What can a small protein offer to an arginine that stands on a helix among lysines, a second arginine and a few greasy side chains? That is the surface we face on the small ribosomal subunit protein uS15 from Bacteria, a protein that binds ribosomal RNA. Every structure and every outcome discussed here is computed, and nothing has been measured. The binder is a minibinder of 93 residues, and its side chains are replaced a few at a time, always on the best version so far.

The target reads: MMLNKIIKDTIIKKFAVHKNDTGSTEIQVAILTKEIEELTKHLKENKHDFSSRYGLFKKIGQRRKLLKYFKKENLEGFEKLTANLKL

The binder starts as: GEEEEVEELVEILLERIEKLRSGKLKIIDLEVNIDDNVLFIIIMLIDGEVFAYIFVGDEDGKKIEKFFAEEVKDKEKLKKILRKAIKAAKKNQ

In silico complex, binder last:
Amino acid sequence: MMLNKIIKDTIIKKFAVHKNDTGSTEIQVAILTKEIEELTKHLKENKHDFSSRYGLFKKIGQRRKLLKYFKKENLEGFEKLTANLKL
Amino acid sequence: GEEEEVEELVEILLERIEKLRSGKLKIIDLEVNIDDNVLFIIIMLIDGEVFAYIFVGDEDGKKIEKFFAEEVKDKEKLKKILRKAIKAAKKNQ
């Protein structure tokens, strides 16, 4: 897990739809986006880290699948989320 | 041919890179089909500099054949990484 607990909790609070909503699609996409950013920074200085390359690719795919599902379920929410994350 | 695909992608990506520099975008995340393969292109600003990461593989990402990572200082650097990635994608016959 790339993100520490404090960063994850901050993301959960920012994107939570309800107090109890720690697993919503919006939160998952936001966490993946931050994890992708951190992995990309890591790979800039550690090109030979094949495990991180694979991890980065996997997280990009996970985010893409969630966004495709979310767009289909809630287009307005999808548009707000992608604007907020600047995707 | 390859060079036409390179030039087309270069123009698309340069427009998006301008949005990245201006802060309108935080990340460029594109999939591009090249023959039977896919380029998975990620471009971000890192410490004020543009970096591109390109994975070459099949649609499901089960076979990642090549990985390219470069700082993109100008159009010529962008053309160079794209040319390498497209050539790698076309080697599967």
């Amino acid at each position: 897990m790339m993100l520490n607990k404090i960063i994850k909790d901050t993301i959960i609070k920012k994107f939570a739809v309800h107090k109890n909503d720690t697993g919503s699609t919006e939160i998952q996409v936001a966490i993946l986006t931050k994890e992708i950013e951190e992995l990309t920074k890591h790979l800039k200085e550690n090109k030979h880290d094949f495990s991180s390359r694979y991890g980065l690719f996997k997280k990009i795919g996970q985010r893409r699948k969630l966004l495709k599902y979310f767009k289909k379920e809630n287009l307005e929410g999808f548009e707000k989320l992608t604007a907020n994350l600047k995707l | 041919g390859e060079e036409e695909e390179v030039e087309e992608l270069v123009e698309i990506l340069l427009e998006r890179i301008e949005k990245l520099r201006s802060g309108k975008l935080k990340i460029i995340d594109l999939e591009v089909n090249i023959d039977d393969n896919v380029l998975f292109i990620i471009i971000m600003l890192i410490d004020g500099e543009v970096f591109a990461y390109i994975f070459v593989g099949d649609e499901d990402g089960k076979k990642i054949e090549k990985f390219f990572a470069e700082e993109v200082k100008d159009k010529e650097k962008l053309k160079k990484i794209l040319r390498k990635a497209i050539k790698a994608a076309k080697k599967n016959q």

The arginine in question is Arg64 of the target, with Arg63 beside it and Lys44 on another part of the surface.

What happens if two aromatic residues on the binder's strands change at once, Phe40 to aspartate and Tyr53 to phenylalanine? F40D + Y53F ranks worse than the starting design, which remains the running best. The model settles on no reliable position for the binder before or after, so no contact can be blamed. One replacement adds a negative charge and the other removes a hydroxyl, and we can't separate them.

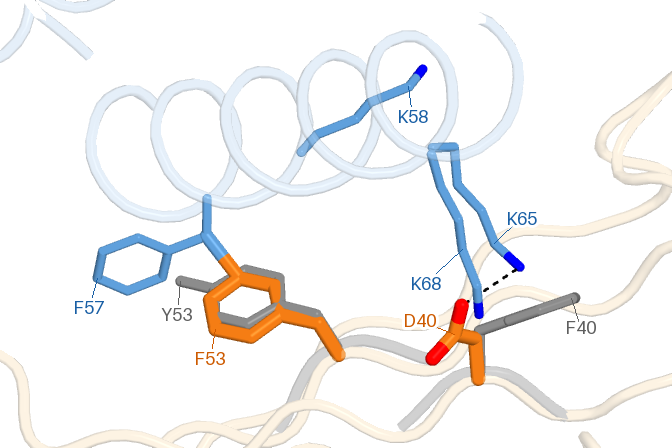
F40D and Y53F, with the old side chains in gray, the new ones in orange and the target's Phe57, Lys58, Lys65 and Lys68 in blue. The close-ups each come from a single predicted structure, whose polar contacts are dashed; a bond that most other predictions lack is treated as absent in the text.

Suppose we trim two hydrophobic strand residues instead, with I46T + F51L: does the binder tolerate it? This variant also ranks worse, and the start is kept. Threonine is smaller and more polar than isoleucine, and leucine lacks the ring of phenylalanine, so lost hydrophobic surface is a possible reason. Without a dependable pose on either side, it stays only possible.

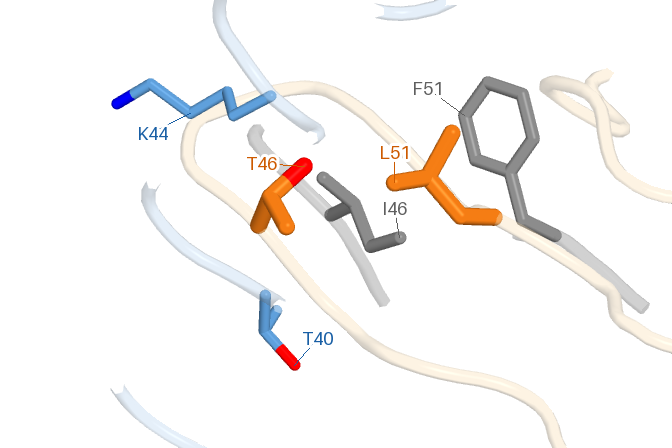
I46T and F51L on the binder, drawn near Thr40 and Lys44 of the target.

What if histidine goes in twice, at Glu31 on the first strand and Tyr53 on the third? E31H + Y53H leaves the ranking about where it was, and the running best doesn't change. Glu31 gives up a negative charge and Tyr53 swaps one ring for another. The contacts remain unresolved, so they don't tell us whether the two effects cancel or neither matters.

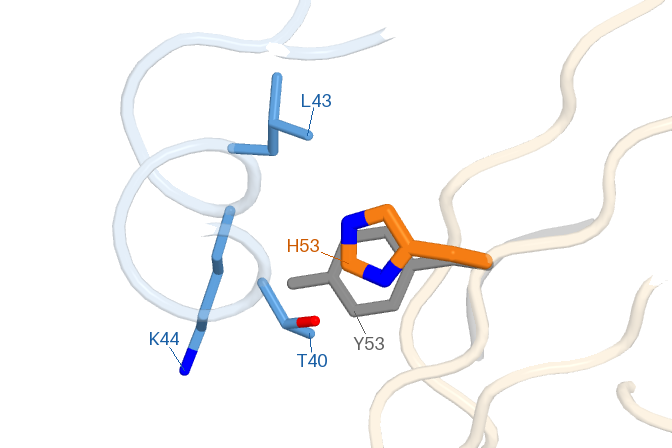
Y53H on the binder, with Thr40, Leu43 and Lys44 of the target.

Now keep Glu31 and try Y53F again, this time with Ile64, a loop residue, changed to methionine. Where does Y53F + I64M land? It ranks better and becomes the running best, so both replacements are carried forward. The binder now has a confident predicted position: Phe53 lies against Thr40, Leu43 and Lys44 of the target, while Met64 rests on Arg53 and Phe57. Both new side chains are nonpolar, which probably suits these contacts, but neither can claim the gain alone.

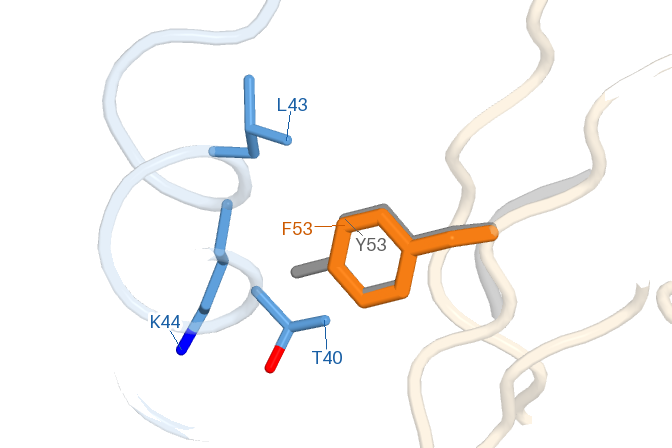
Y53F on the binder, beside Thr40, Leu43 and Lys44 of the target.

How much change can this version absorb? Take four replacements together, E31D + E49S + K63Y + F67W. The predicted loss is large, and none is kept. Before the change, Glu31 forms a salt bridge with Arg64 and Phe67 packs against Arg53, while Glu49 and Lys63 make only slight contact with Lys44 and Phe57. Afterwards the pose is no longer reliable. Aspartate keeps the charge of glutamate but is shorter, so it may reach Arg64 less well; the other three changes could matter as much.

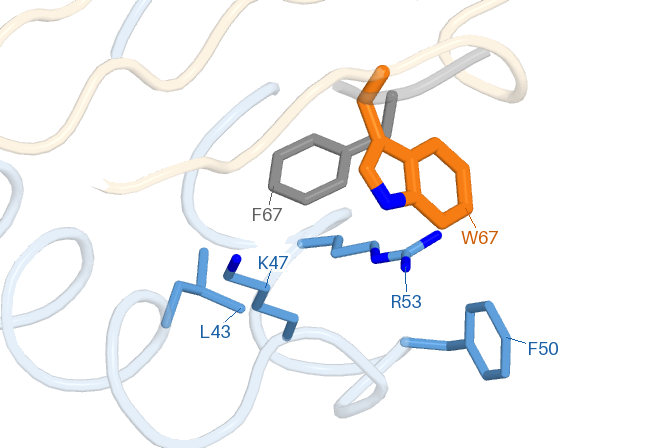
F67W, with the variant laid onto the earlier design's pose, near Leu43, Lys47, Phe50 and Arg53 of the target.

What if four greasy positions turn more polar, as in L25Q + F53S + F55Y + M64R? This variant ranks far worse, and the running best stands. In that design Leu25 covers Leu87, Phe53 covers Thr40, Leu43 and Lys44, Phe55 sits on Leu56, Phe57 and Ile60, and Met64 meets Arg53 and Phe57. No trustworthy contacts remain to compare. Placing polar groups where nonpolar ones were buried is a likely cost, and M64R also brings a positive charge toward Arg53.

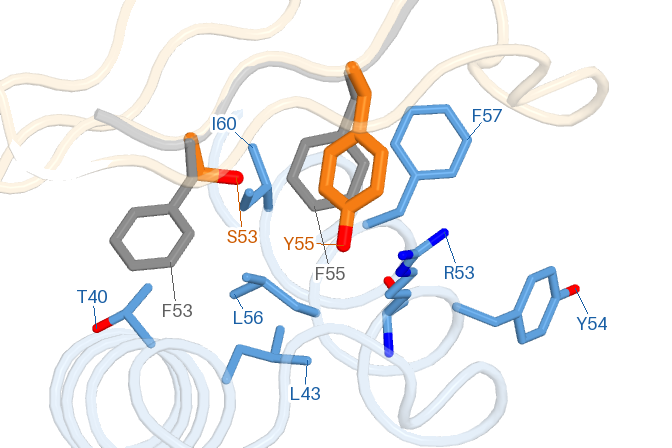
F55Y and F53S, with the variant laid onto the earlier design's pose, near Thr40, Leu43, Arg53, Tyr54, Leu56, Phe57 and Ile60 of the target.

Can an acid be lengthened without penalty? D29E + F67Y tests that on the first strand, along with a hydroxyl added on the fourth. It is predicted to impair binding, so Asp29 and Phe67 stay. Asp29 makes salt bridges with both Arg63 and Arg64, and Phe67 packs on Arg53; neither contact can be confirmed afterwards. Glutamate has the same charge, so if this replacement is to blame, size is the likelier problem.

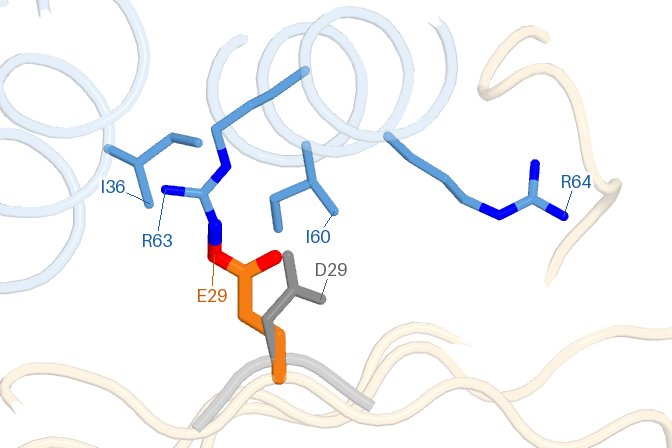
D29E on the binder, near Ile36, Ile60, Arg63 and Arg64 of the target.

Would position 53 welcome its tyrosine back, if Glu49 became proline at the same time? E49P + F53Y ranks worse and is dropped. Tyr53 gains something: its side chain hydrogen-bonds to the backbone of Thr40, and it still packs on Thr40 and Leu43. It no longer packs on Lys44, however, and Ala69 loses its packing on Lys47, although Lys26 now leans on Lys86. Proline also removes a negative charge that lay near Lys44, which may contribute.

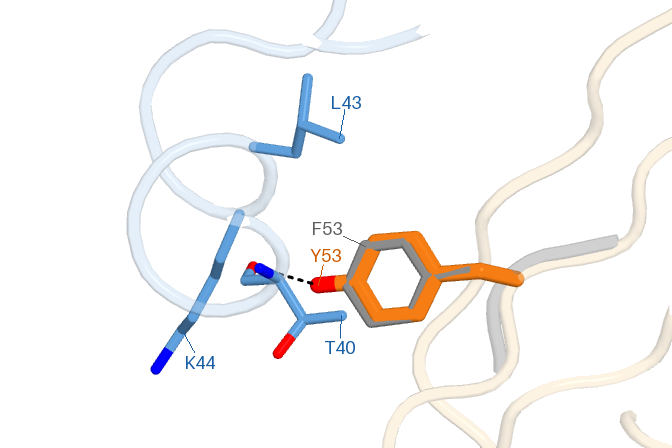
F53Y on the binder, with Thr40, Leu43 and Lys44 of the target.

What does a loop lysine contribute? Exchange it for leucine and reshape a strand residue too, with K26L + F51I. The variant ranks far worse, and the running best keeps Lys26 and Phe51. Lys26 forms a salt bridge with Glu37 and shares a backbone-to-backbone hydrogen bond with Lys86, while Phe51 packs on Lys44. Leucine has no charge to offer Glu37, a plausible part of the loss, though F51I may share the blame.

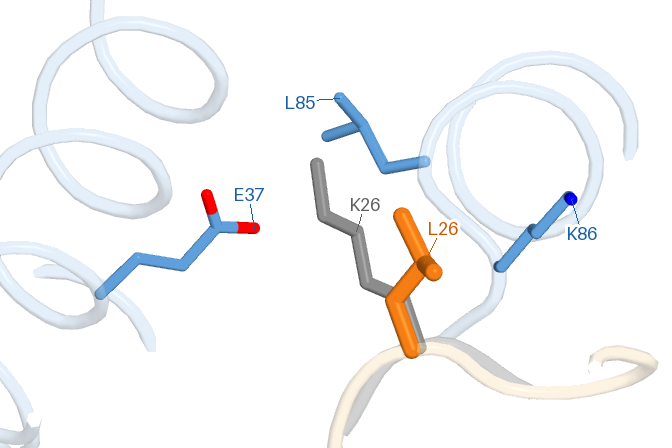
K26L on the binder, near Glu37, Leu85 and Lys86 of the target.

Consider the second strand: Phe40 gains a hydroxyl and Ile46 becomes arginine. How does F40Y + I46R fare? It brings a large predicted loss and isn't adopted. Phe40 had packed on Phe57 and Arg64, and Ile46 on Thr40, Lys41 and Lys44. Putting a positive charge beside two lysines probably invites repulsion, but the pose is lost and F40Y cannot be cleared.

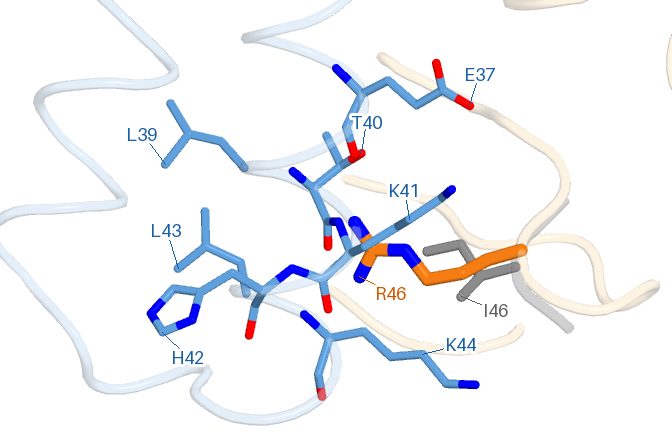
I46R, with the variant laid onto the earlier design's pose, near Glu37, Leu39, Thr40, Lys41, His42, Leu43 and Lys44 of the target.

Are the rings at 53 and 67 essential? F53T + F67A removes both. The ranking barely moves, so the running best is retained. Thr53 only grazes Leu56, and Ala67 only grazes Arg53. Asp29 loses its salt bridge with Arg64, Asp47 loses the one with Lys44, and the backbone of Ala69 lets go of Lys47. Against that, Ile27 gains packing on Leu87, and Phe51 on Thr40 and Leu43. These new hydrophobic contacts may offset the losses.

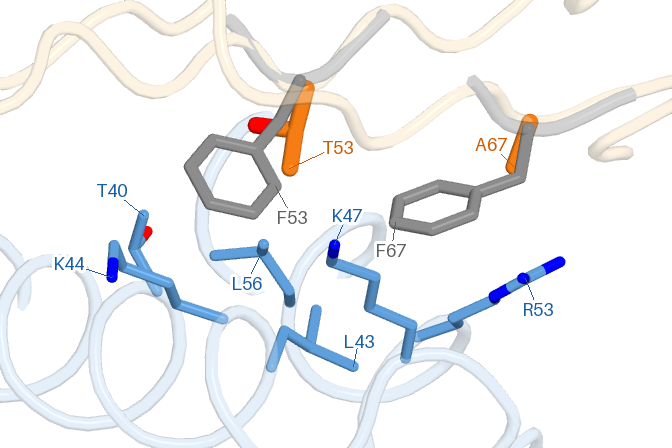
F53T and F67A on the binder, near Thr40, Leu43, Lys44, Lys47, Arg53 and Leu56 of the target.

What follows from two modest-looking changes, G23A in a loop and F40L on a strand? G23A + F40L ranks far worse, and both original residues remain. The backbone of Gly23 hydrogen-bonds to Lys86, and Phe40 packs on Phe57 and Arg64. Leucine removes the aromatic ring and alanine adds a little bulk, but the contacts don't show which change costs more, because no firm pose survives.

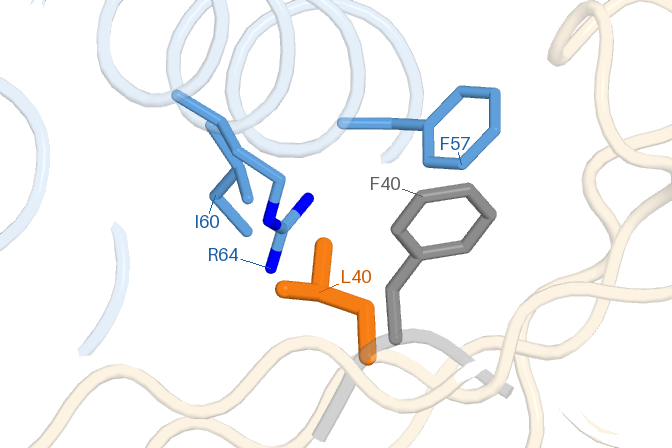
F40L, with the variant laid onto the earlier design's pose, near Phe57, Ile60 and Arg64 of the target.

If leucine is too greasy for position 26, is glutamine a fair compromise? Try it with a tyrosine in place of Gly61: K26Q + G61Y. Expected affinity falls sharply, and Lys26 stays. Glutamine is polar but uncharged, so it cannot replace the salt bridge with Glu37, a loss consistent with the leucine result. Still, Gly61 had touched Phe57 lightly, and a large ring there may do harm of its own.

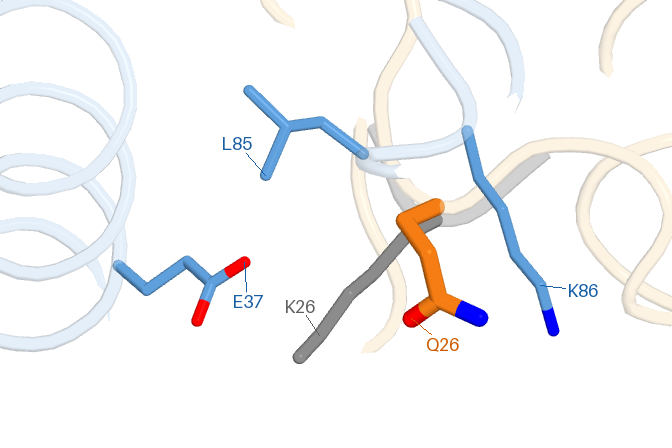
K26Q on the binder, near Glu37, Leu85 and Lys86 of the target.

What if four positions become bulkier or greasier, in L30Y + M44Y + D47L + F53L? The variant ranks far worse and leaves the running best untouched. Met44 had packed on Glu37 and Thr40, Phe53 on Thr40, Leu43 and Lys44, and Leu30 had lightly touched Arg64. Asp47 had held a salt bridge with Lys44, which leucine cannot make. That is one likely cost among four possible ones.

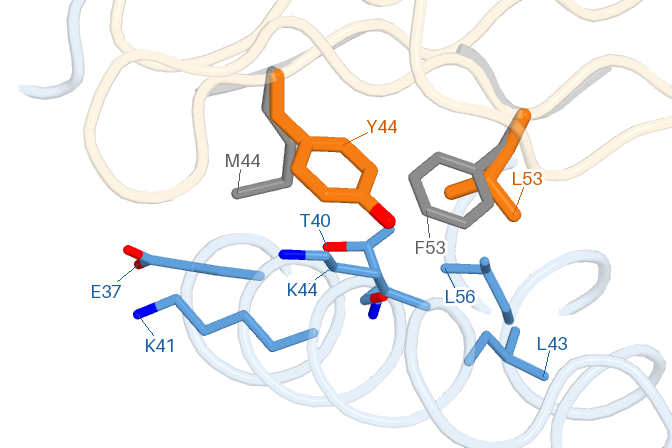
F53L and M44Y, with the variant laid onto the earlier design's pose, near Glu37, Thr40, Lys41, Leu43, Lys44 and Leu56 of the target.

Positions 26 and 44 again, with different chemistry: arginine for Lys26 and asparagine for Met44. What does K26R + M44N do? It ranks far better, becomes the running best, and passes both replacements on. Arg26 keeps the salt bridge with Glu37 and the backbone hydrogen bond with Lys86, and now packs on Thr33 and Lys86 as well as Glu37. Asn44 gives up Met44's packing but hydrogen-bonds to Thr40. Keeping the positive charge on a larger side chain probably helps; the share owed to asparagine is unknown.

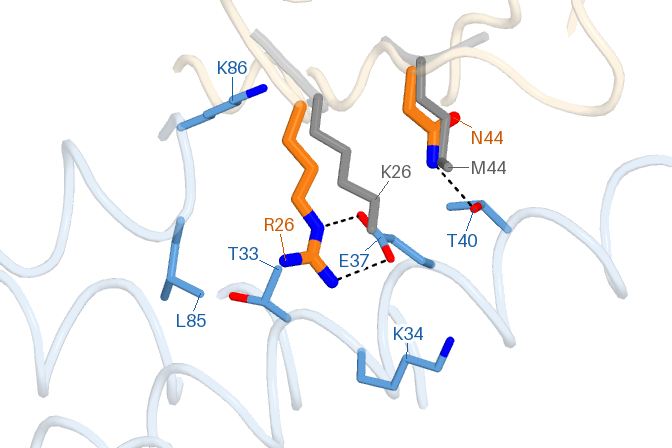
K26R and M44N on the binder, near Thr33, Lys34, Glu37, Thr40, Leu85 and Lys86 of the target.

If asparagine serves at 44, does it serve at 46 too, alongside three new tyrosines? I46N + E49Y + M64Y + A69Y ranks far worse, and nothing is kept. Ile46 had packed on Thr40, Lys41 and Lys44, Met64 on Arg53 and Phe57, and Ala69 on Lys47, with a backbone hydrogen bond there too. Glu49 had no steady contact. Asparagine is more polar than isoleucine, a probable cost, but three added rings make any single verdict unsafe.

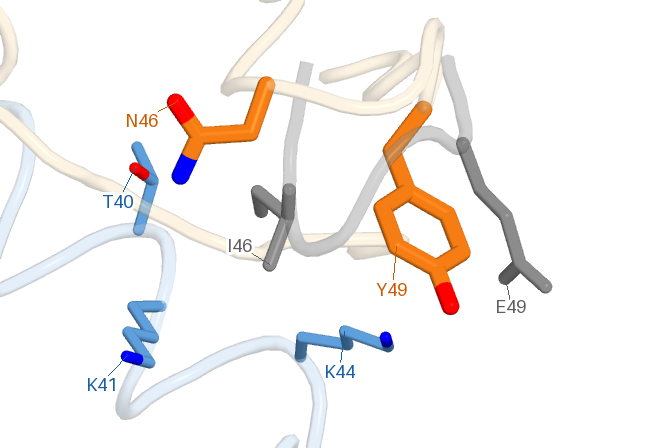
I46N and E49Y, with the variant laid onto the earlier design's pose, near Thr40, Lys41 and Lys44 of the target.

Can more contact compensate for a lost charge? I27W + D29H poses that exactly. It ranks worse, so Ile27 and Asp29 stay. Trp27 packs on Thr33, Ile36, Glu37 and Leu87, where Ile27 had made only slight contacts, and its backbone bonds with that of Lys86. But His29 merely packs on Ile60 and Arg64 in place of Asp29's salt bridges with Arg63 and Arg64, and Arg26 no longer packs on Glu37. The missing acid is a likely reason.

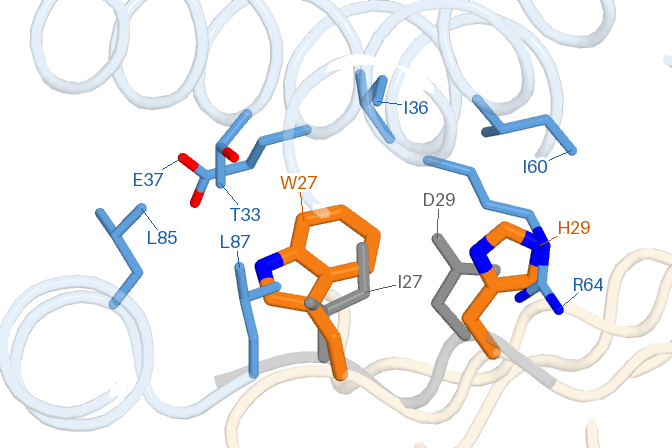
I27W and D29H on the binder, near Thr33, Ile36, Glu37, Ile60, Arg64, Leu85 and Leu87 of the target.

Finally, does aspartate deserve another chance at position 40, now with K24E, I27M and A69Q? K24E + I27M + F40D + A69Q is predicted to improve binding, and all four replacements join the running best. Asp40 forms a salt bridge with Arg64 where Phe40 had packed on Phe57. Met27 packs on Ile36 and Glu37. The side chain of Gln69 hydrogen-bonds to the backbone of Leu43 and packs on Leu43 and Lys47, replacing Ala69's backbone bond to Lys47. Glu24 still only brushes Lys86. Phe53 loses Leu43 and Met64 loses Arg53, so the gain isn't free. The opposite charges of Asp40 and Arg64 are a plausible contributor.

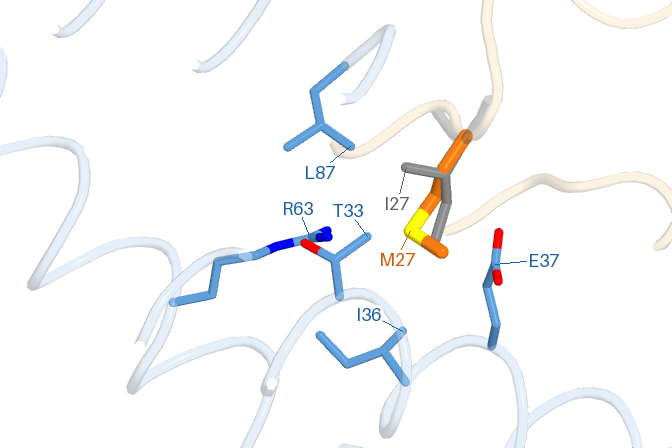
I27M on the binder, near Thr33, Ile36, Glu37, Arg63 and Leu87 of the target.

This last variant is the overall best, a large predicted gain over the start, and it carries K24E, K26R, I27M, F40D, M44N, Y53F, I64M and A69Q.

The final binder reads: GEEEEVEELVEILLERIEKLRSGELRMIDLEVNIDDNVLDIIINLIDGEVFAFIFVGDEDGKKMEKFFQEEVKDKEKLKKILRKAIKAAKKNQ

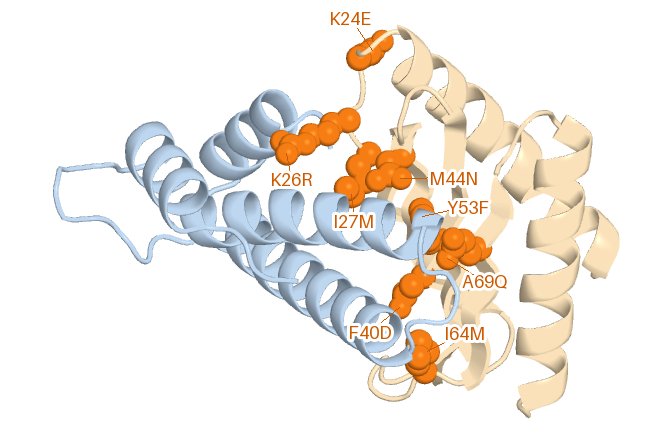
The whole final complex, with the target in pale blue, the binder in pale orange, and the side chains that differ from the start as orange spheres.

So what does this target want from a binder? Around Arg63 and Arg64, the predictions favor acids: Asp29, Glu31 and Asp40 all form salt bridges there in the final model. Both replacements of Asp29 rank worse, each with a partner. Aspartate at 40 depends on its setting, since it ranks worse in the unplaced starting design and better later.

Facing Glu37, position 26 favors a positive charge. Arginine appears in the large gain, while leucine and glutamine appear in large losses, always in company. Nearby, the backbone of Gly23 bonds to Lys86, and methionine at 27 is favored over tryptophan, though the partners differ.

Around Thr40 and Lys44, the predictions favor asparagine at 44, nonpolar isoleucine at 46 and an acid at 47. Threonine, arginine and asparagine at 46 all fall in losing variants. Phe51 also packs on Lys44, and neither leucine nor isoleucine has ranked well in its place. Gln69 adds a polar contact at Leu43.

Over Leu56, Phe57 and Ile60, the favored side chains are nonpolar: Ile42, Phe55 and Met64. Positions 53 and 67 look more forgiving, since losing both rings together hardly changes the ranking.

What is best avoided? Positive charge beside the target's lysines and arginines, the loss of acids that pair with them, and extra tyrosines in place of small or nonpolar residues. Asp47 also calls for care, because it pairs with Lys44 yet sits close to the like charge of Glu45. Most of these lessons come from replacements made together, so they are leanings to test one at a time.